# Designing a minibinder against Peptidase M15

The target is Peptidase M15 from Fretibacterium.

Target sequence: MGDLTEHFSRHELACRCGCGLFNARGRLLATLEAIRKAVGKSVHIESGCRCAEKNADIGGKPDSGHLTGEAADIWVEGLSNRDLGVVIKDLHRRKLLPYLRYCYLIRGRTTTRVHVGVDEKPRRGVFGF

Starting binder sequence: SEIMDRLMDTLVDFLFDNNIVSTKDISIAAEVFFELVDAGVTDPDEVYRELKKRYKAKKAARQ

Modelled complex:
């Protein structure tokens, strides 16, 4: 039991720089919970909320959803990031993720995370694998 | 790309049509799918037919 939602706690989503920023939107949390339920094991948040300084330090885009509490970079132990992306697209196809807007593999120095982004309204979704 | 989007739609339609819901089974189907994409298959109808054939075989081999 998390202190924020059934499976997630505030500290998992707060800015990693230690500034205390937490602006995660309810629709992001609902999306994460739906994914958690479907995979049946812990969804790890590599990066959630980012303050402007943290976002700039890591080279993030100025319009990043991490700045507005609308994105998280996730992984699931024992599930490849490609397979996690397919699970997420399947859930979206089944109308179980109505606020999902973006789902990308993170293509930095390594492909270790899945980026999920949400929007205010149900969307068709943009998937980058 | 528009082609990859159509092929990904084909994969999830296959999952839906065949009631493939467990993460383990989805992973098997995804493995087949990406093998086809890596082999250069770009026709959604061919991808669907090959998914149906190869998924069944691959799932049986993993028992």
């Amino acid at each position: 039991m998390g202190d924020l939602t059934e499976h997630f706690s505030r500290h998992e989503l707060a800015c990693r720089c230690g500034c205390g920023l937490f602006n995660a939107r309810g629709r992001l949390l609902a999306t994460l919970e739906a994914i958690r339920k479907a995979v049946g094991k812990s969804v790890h948040i590599e990066s959630g909320c980012r303050c402007a300084e943290k976002n700039a330090d890591i080279g993030g885009k100025p319009d990043s959803g991490h700045l507005t509490g609308e994105a998280a970079d996730i992984w699931v132990e024992g599930l490849s990031n490609r397979d996690l992306g397919v699970v997420i697209k399947d859930l979206h196809r089944r109308k179980l993720l109505p606020y999902l807007r973006y789902c990308y593999l993170i293509r930095g120095r390594t492909t270790t995370r899945v980026h999920v982004g949400v929007d205010e309204k149900p969307r068709r979704g943009v998937f980058g694998f | 790309s528009e082609i990859m989007d159509r092929l990904m739609d084909t994969l999830v339609d296959f999952l839906f049509d065949n009631n493939i819901v467990s993460t383990k089974d989805i992973s098997i189907a995804a493995e087949v799918f990406f093998e086809l994409v890596d082999a250069g298959v770009t026709d959604p109808d061919e991808v669907y037919r090959e998914l149906k054939k190869r998924y069944k075989a691959k799932k049986a081999a993993r028992q």

Every structure and outcome here comes from a prediction model, and none was measured in a lab.

1. What happens with L15K, in the binder's first helix? The variant is predicted to bind more weakly. Leu15 rests against the target's Asp90, so a lysine might seem a natural partner, but the model can no longer place the binder reliably. The site probably needs a nonpolar side chain more than an opposite charge. The starting design stays.

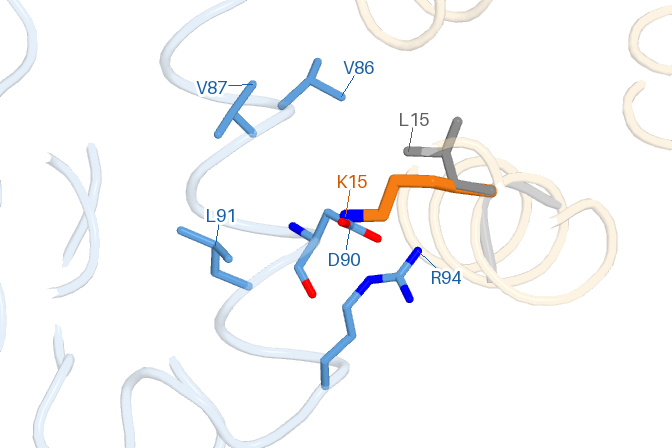
L15K overlaid on the earlier pose near the target's Val86, Asp90 and Arg94, with the old side chain gray, the new one orange and target residues blue. Only one of the repeated predictions is pictured each time, with dashes for its possible hydrogen bonds; the description keeps to bonds found in a majority of the models.

2. How does V12P/F34V fare, with one substitution in each of the first two helices? Predicted affinity is lower, and the pair is dropped. Val12 lay against the target's Lys89, Asp90 and Arg93, and Phe34 against its Arg82; now the binding mode is uncertain. Proline disrupts helices and valine offers less surface than phenylalanine, so either could be responsible.

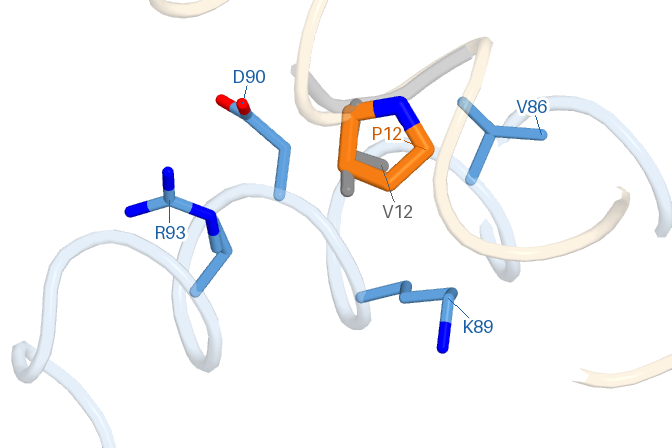
V12P overlaid on the earlier pose, with the target's Val86, Lys89, Asp90 and Arg93.

3. Does T23V, in the second helix, make a difference? It is predicted to bind more tightly and becomes the best design so far. Both residues touch the target's Leu79. Valine keeps threonine's shape but trades its hydroxyl for a methyl group, which likely suits that nonpolar neighbor better.

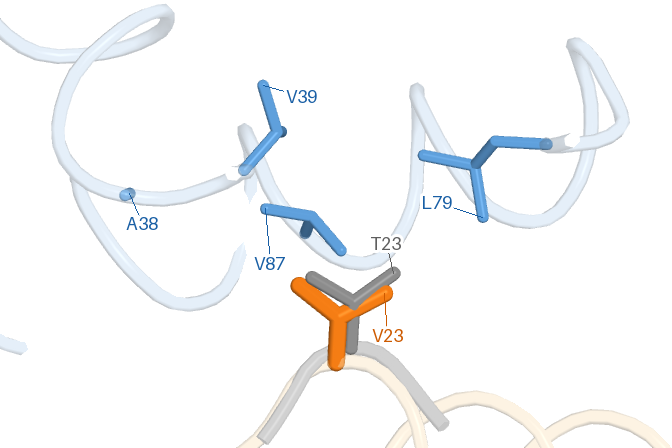
T23V with the target's Ala38, Val39, Leu79 and Val87.

4. What comes of F16K, in the first helix? The result is a large predicted loss, so Phe16 stays. Its ring lies along the target's Arg93 and Arg94, and with lysine the model finds no dependable arrangement. A positive charge beside these arginines is probably repelled.

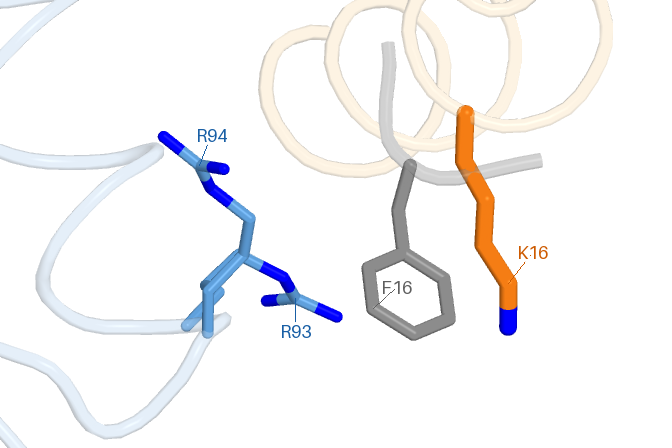
F16K with the target's Arg93 and Arg94.

5. What about the combination M4Y/M8F/V21E/A57E? It is predicted to destabilize the complex and is set aside. Met4 grazed the target's Phe129, whereas Tyr4 makes no lasting contact. Phe8 meets the target's Lys89 and Phe129, as Met8 did, and binder position 57 stays clear of the interface. The binder gains a salt bridge from Glu21 to Arg94 and a contact from Val23 to Val39. This variant alone cannot show which substitution is costly.

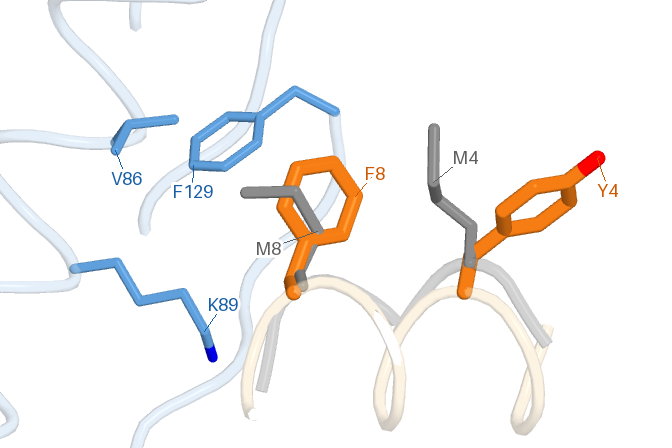
M8F and M4Y with the target's Val86, Lys89 and Phe129.

6. How does the second helix respond to A30V/F34G? Predicted binding is much weaker, and neither is kept. Ala30 brushed the target's Asp83 and Val86, while Phe34 covered its Arg82 and Val86. The variant has no well-defined pose. Glycine removes the ring and tends to loosen helices, and valine may crowd a tight spot, but the effects cannot be separated.

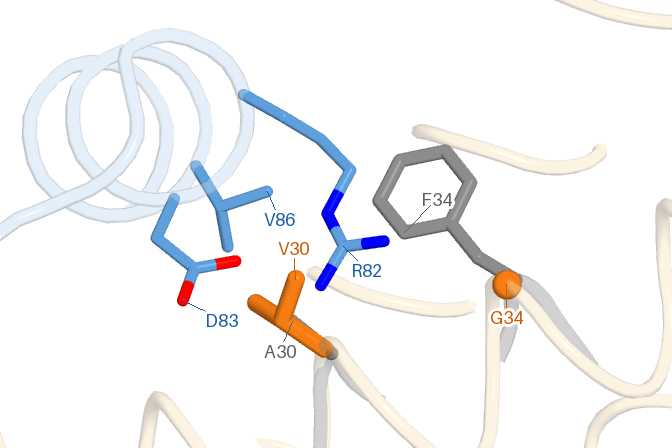
A30V and F34G overlaid on the earlier pose, with the target's Arg82, Asp83 and Val86.

7. What does V21E do alone, in the loop after the first helix? It gives a predicted gain and is carried forward. Val21 hardly reached the target's Arg94, but glutamate forms a salt bridge with it, a plausible source of the benefit. The binder's Val23 also meets the target's Val39. The loss in variant 5 therefore seems to lie among the other substitutions.

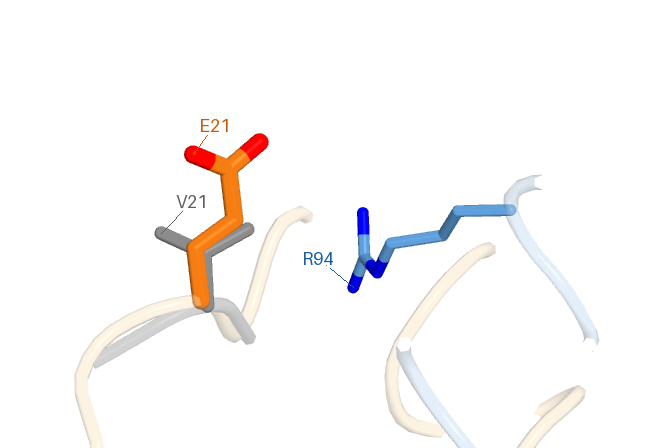
V21E with the target's Arg94.

8. Where does F16D/S27V lead? Predicted affinity is far lower, and the pair is not adopted. Phe16 lay along the target's Arg93 and Arg94, while Asp16 only skims Arg93. Val27 touches the target's Asp83 but cannot hydrogen-bond to it as Ser27 did. The binder's Met8 and Val23 pick up Val86 and Val87, respectively, yet its Val12 loses Asp90, its Val23 loses Val39, and its Glu31 comes near the like-charged Asp83. These setbacks apparently outweigh the new packing.

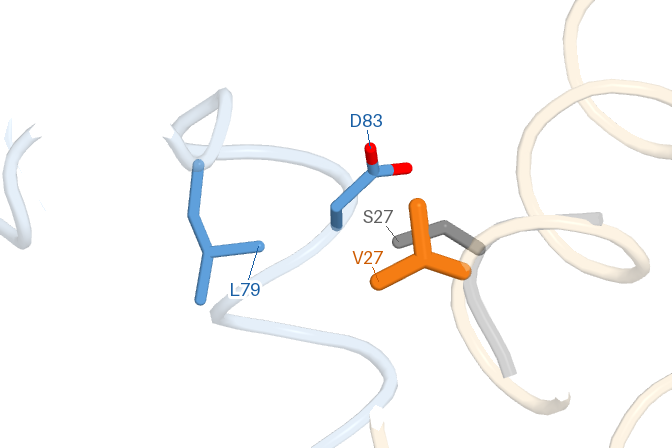
S27V with the target's Leu79 and Asp83.

9. What is the effect of L11D, in the first helix? It is predicted to destabilize the complex severely, so Leu11 remains. Leucine sits against the target's Val86, and with aspartate the binder's placement becomes unreliable. Burying a charge against a nonpolar side chain likely costs hydration and returns little.

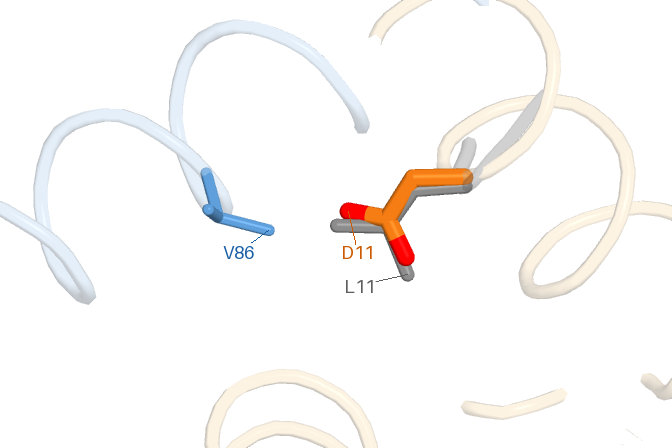
L11D overlaid on the earlier pose, with the target's Val86.

10. And V12M, one residue along? This variant is predicted to bind much more weakly and is left behind. Met12 keeps valine's contacts with the target's Lys89, Asp90 and Arg93 and adds a hydrogen bond involving the backbone to Arg93. The binder's Val23 gains Val87, while its Asp9 loses a salt bridge to Lys89. These shifts do not readily explain so large a drop.

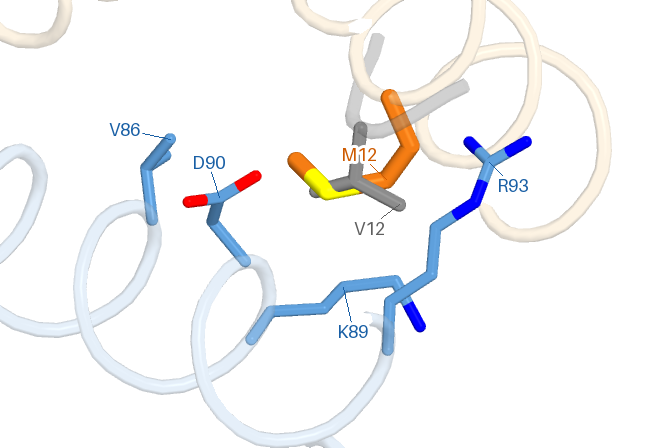
V12M with the target's Val86, Lys89, Asp90 and Arg93.

11. What happens when V12M/F16D/S27V/E31D come together? Predicted affinity is higher, making this the best design so far. Met12 holds the target's Lys89, Asp90 and Arg93, Asp16 skims its Arg93, and Val27 rests on its Asp83. Asp31 also lies near Asp83, a like charge, where Glu31 had no regular contact. The binder's Met8, Val23 and Ile26 gain Val86, Val87 and Asp90, respectively. Its Ile20 and Glu21 lose their bonds to Arg94, and its Val23 leaves Val39. Substitutions that lost in variants 8 and 10 now win as part of a set, perhaps because they favor the same seating along the target's helix.

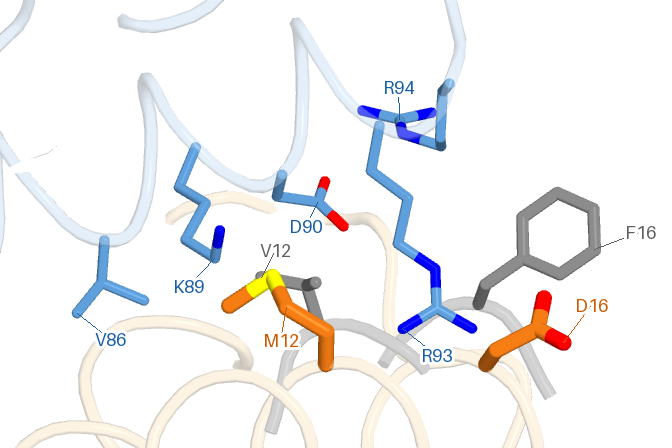
V12M and F16D with the target's Val86, Lys89, Asp90, Arg93 and Arg94.

12. How does M8F/L11F/D16N/V27T compare? It brings a steep predicted loss and is discarded. Met8 touched the target's Val86, Lys89 and Phe129, Leu11 its Val86, Asp16 the edge of its Arg93, and Val27 its Asp83. The model now settles on no clear pose. The rigid rings may crowd Val86, although removing the charge at binder position 16 or adding a hydroxyl at 27 could also matter.

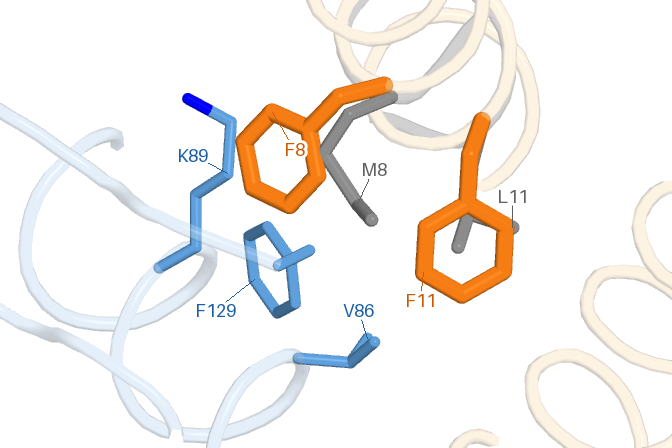
M8F and L11F overlaid on the earlier pose, with the target's Val86, Lys89 and Phe129.

13. What follows from L15K/N19G, in the first helix and the loop after it? The complex is predicted to be far less stable, and the pair is rejected. Leu15 lay against the target's Asp90, while Asn19 had no persistent partner. As in variant 1, the binder cannot be placed with confidence. That makes lysine the likelier cause, though glycine may contribute.

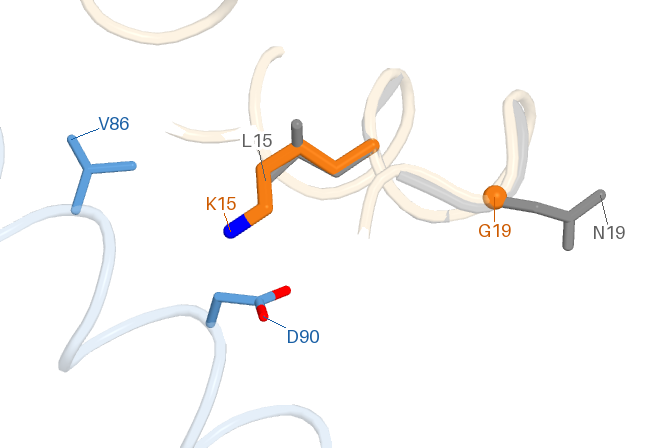
L15K and N19G overlaid on the earlier pose, with the target's Val86 and Asp90.

14. What if M12V restores the original residue? Predicted affinity falls sharply, so Met12 stays. Valine still touches the target's Lys89 and Arg93 but misses its Asp90, as in variant 8. Methionine's longer reach seems to matter once the binder carries Asp16, Val27 and Asp31. Variant 10 showed the opposite preference without them, so the better residue depends on the rest of the design.

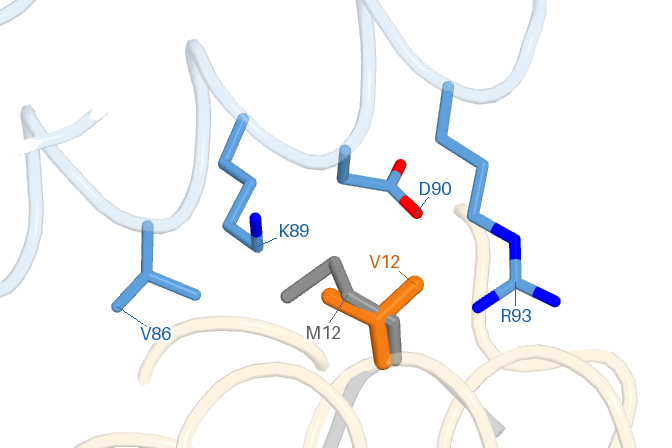
M12V with the target's Val86, Lys89, Asp90 and Arg93.

15. How does L15I/N19G turn out? It is predicted to stabilize the complex, and both substitutions are kept. Where Leu15 pressed on the target's Asp90, Ile15 lightly touches its Val86, Asp90 and Arg94. Gly19 has no steady partner, but the backbone of the binder's Ile20 regains its hydrogen bond to Arg94, perhaps helped by a more flexible loop. Comparison with variant 13 favors isoleucine over lysine, though neither substitution can claim this gain alone.

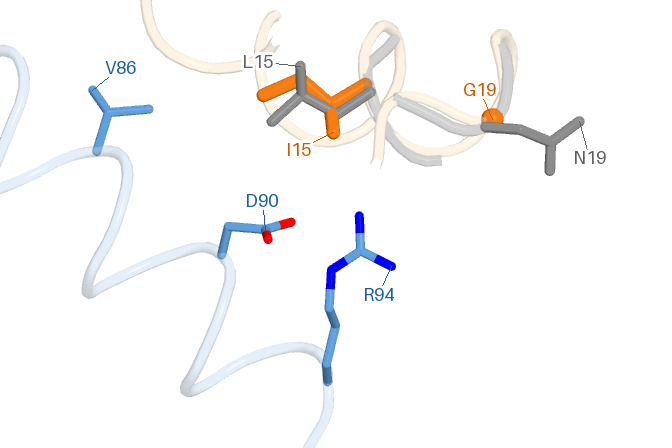
L15I and N19G with the target's Val86, Asp90 and Arg94.

16. What does A30M do in the second helix? It is predicted to bind far more weakly, and Ala30 is retained. Alanine now nestles against the target's Val86, and with methionine no trustworthy pose emerges. The binder and target probably come too close here to fit a long side chain.

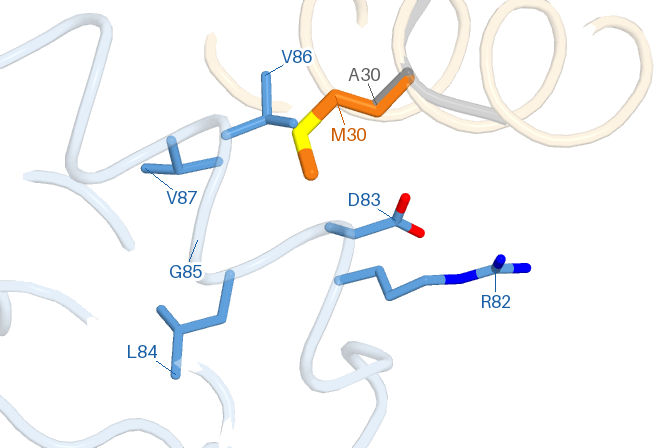
A30M overlaid on the earlier pose, with the target's Arg82 through Val87.

17. How about A30H at the same position? Predicted affinity is again much lower, so alanine stays. The binder adopts a different pose, in which His30 meets the target's Tyr104, Leu105 and Gly128 instead of Val86 and hydrogen-bonds to the Leu105 backbone. The ring likely cannot fit the original site, and the new contacts do not make up for leaving it.

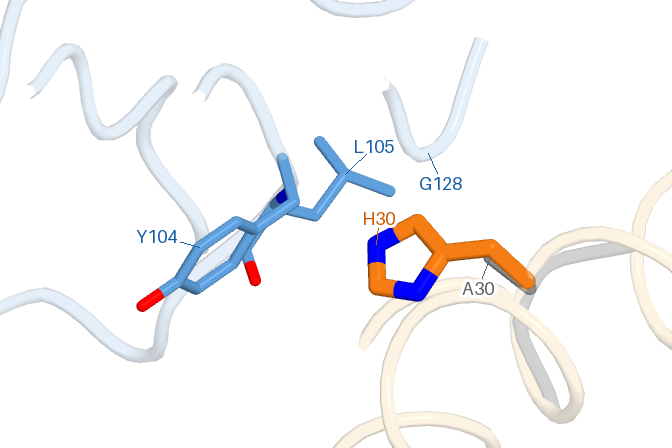
A30H with the target's Tyr104, Leu105 and Gly128, the old binder overlaid on the new pose.

18. What results from D5Y/M8Q/I20D/E21D, across the first helix and loop? There is a large predicted loss, and none is kept. Asp5 grazed the target's Phe127, and Met8 lay against its Val86, Lys89 and Phe129. Ile20 bonded through its backbone to the target's Arg94, which Glu21 just reached. The variant's pose is uncertain. Polar glutamine may suit Met8's largely nonpolar site poorly, and the aspartates may disturb the loop, but no single cause is isolated.

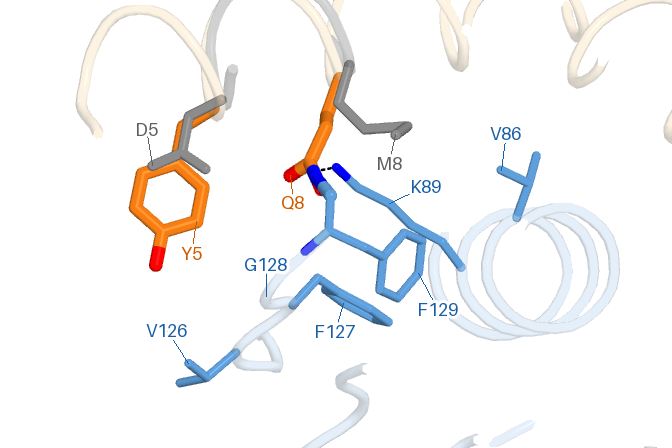
M8Q and D5Y overlaid on the earlier pose, with the target's Val86, Lys89, Phe127 and Phe129.

The best design overall is variant 15, which carries V12M/L15I/F16D/N19G/V21E/T23V/S27V/E31D. Its interface is modelled with confidence, and it is predicted to bind much more tightly than the starting design.

Final binder sequence: SEIMDRLMDTLMDFIDDNGIESVKDIVIAADVFFELVDAGVTDPDEVYRELKKRYKAKKAARQ

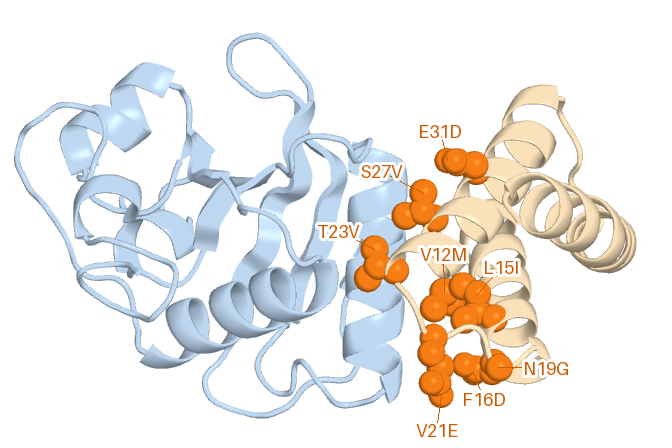
The whole final complex, with the target pale blue, the binder pale orange and side chains that differ from the start as orange spheres.

The predictions favor nonpolar packing along the target's helix from Arg82 to Arg94. The target's Val86 is central, surrounded by the binder's Met8, Leu11, Ala30 and Phe34. Leucine suits binder position 11, and position 30 favors a small side chain. The binder's Val23 and Ile26 cover Val87, while its Met4 and Met8 reach Phe129. Even charged target residues take nonpolar partners: the binder's Met12 spans Lys89, Asp90 and Arg93, its Ile15 sits near Asp90, and its Val27 rests on Asp83.

The target's arginines take polar partners as well. In the final model, the binder's Asp13 and Asp16 form salt bridges with Arg93, its Asp38 pairs with Arg82, and its Ile20 backbone bonds to Arg94. Glu21 brought a predicted gain when introduced, though its salt bridge does not persist. The binder's Asp16 and Asp31 are tolerated near the target's Asp90 and Asp83 despite their like charges.

The predictions argue against aspartate at binder position 11, lysine at 15 or 16, and bulky residues at 30. Replacing Met8 or Phe34 lost each time, though always alongside other substitutions. Met12, Asp16, Val27 and Asp31 are favored as a set, since every part of that set tried without the rest gave a large predicted loss.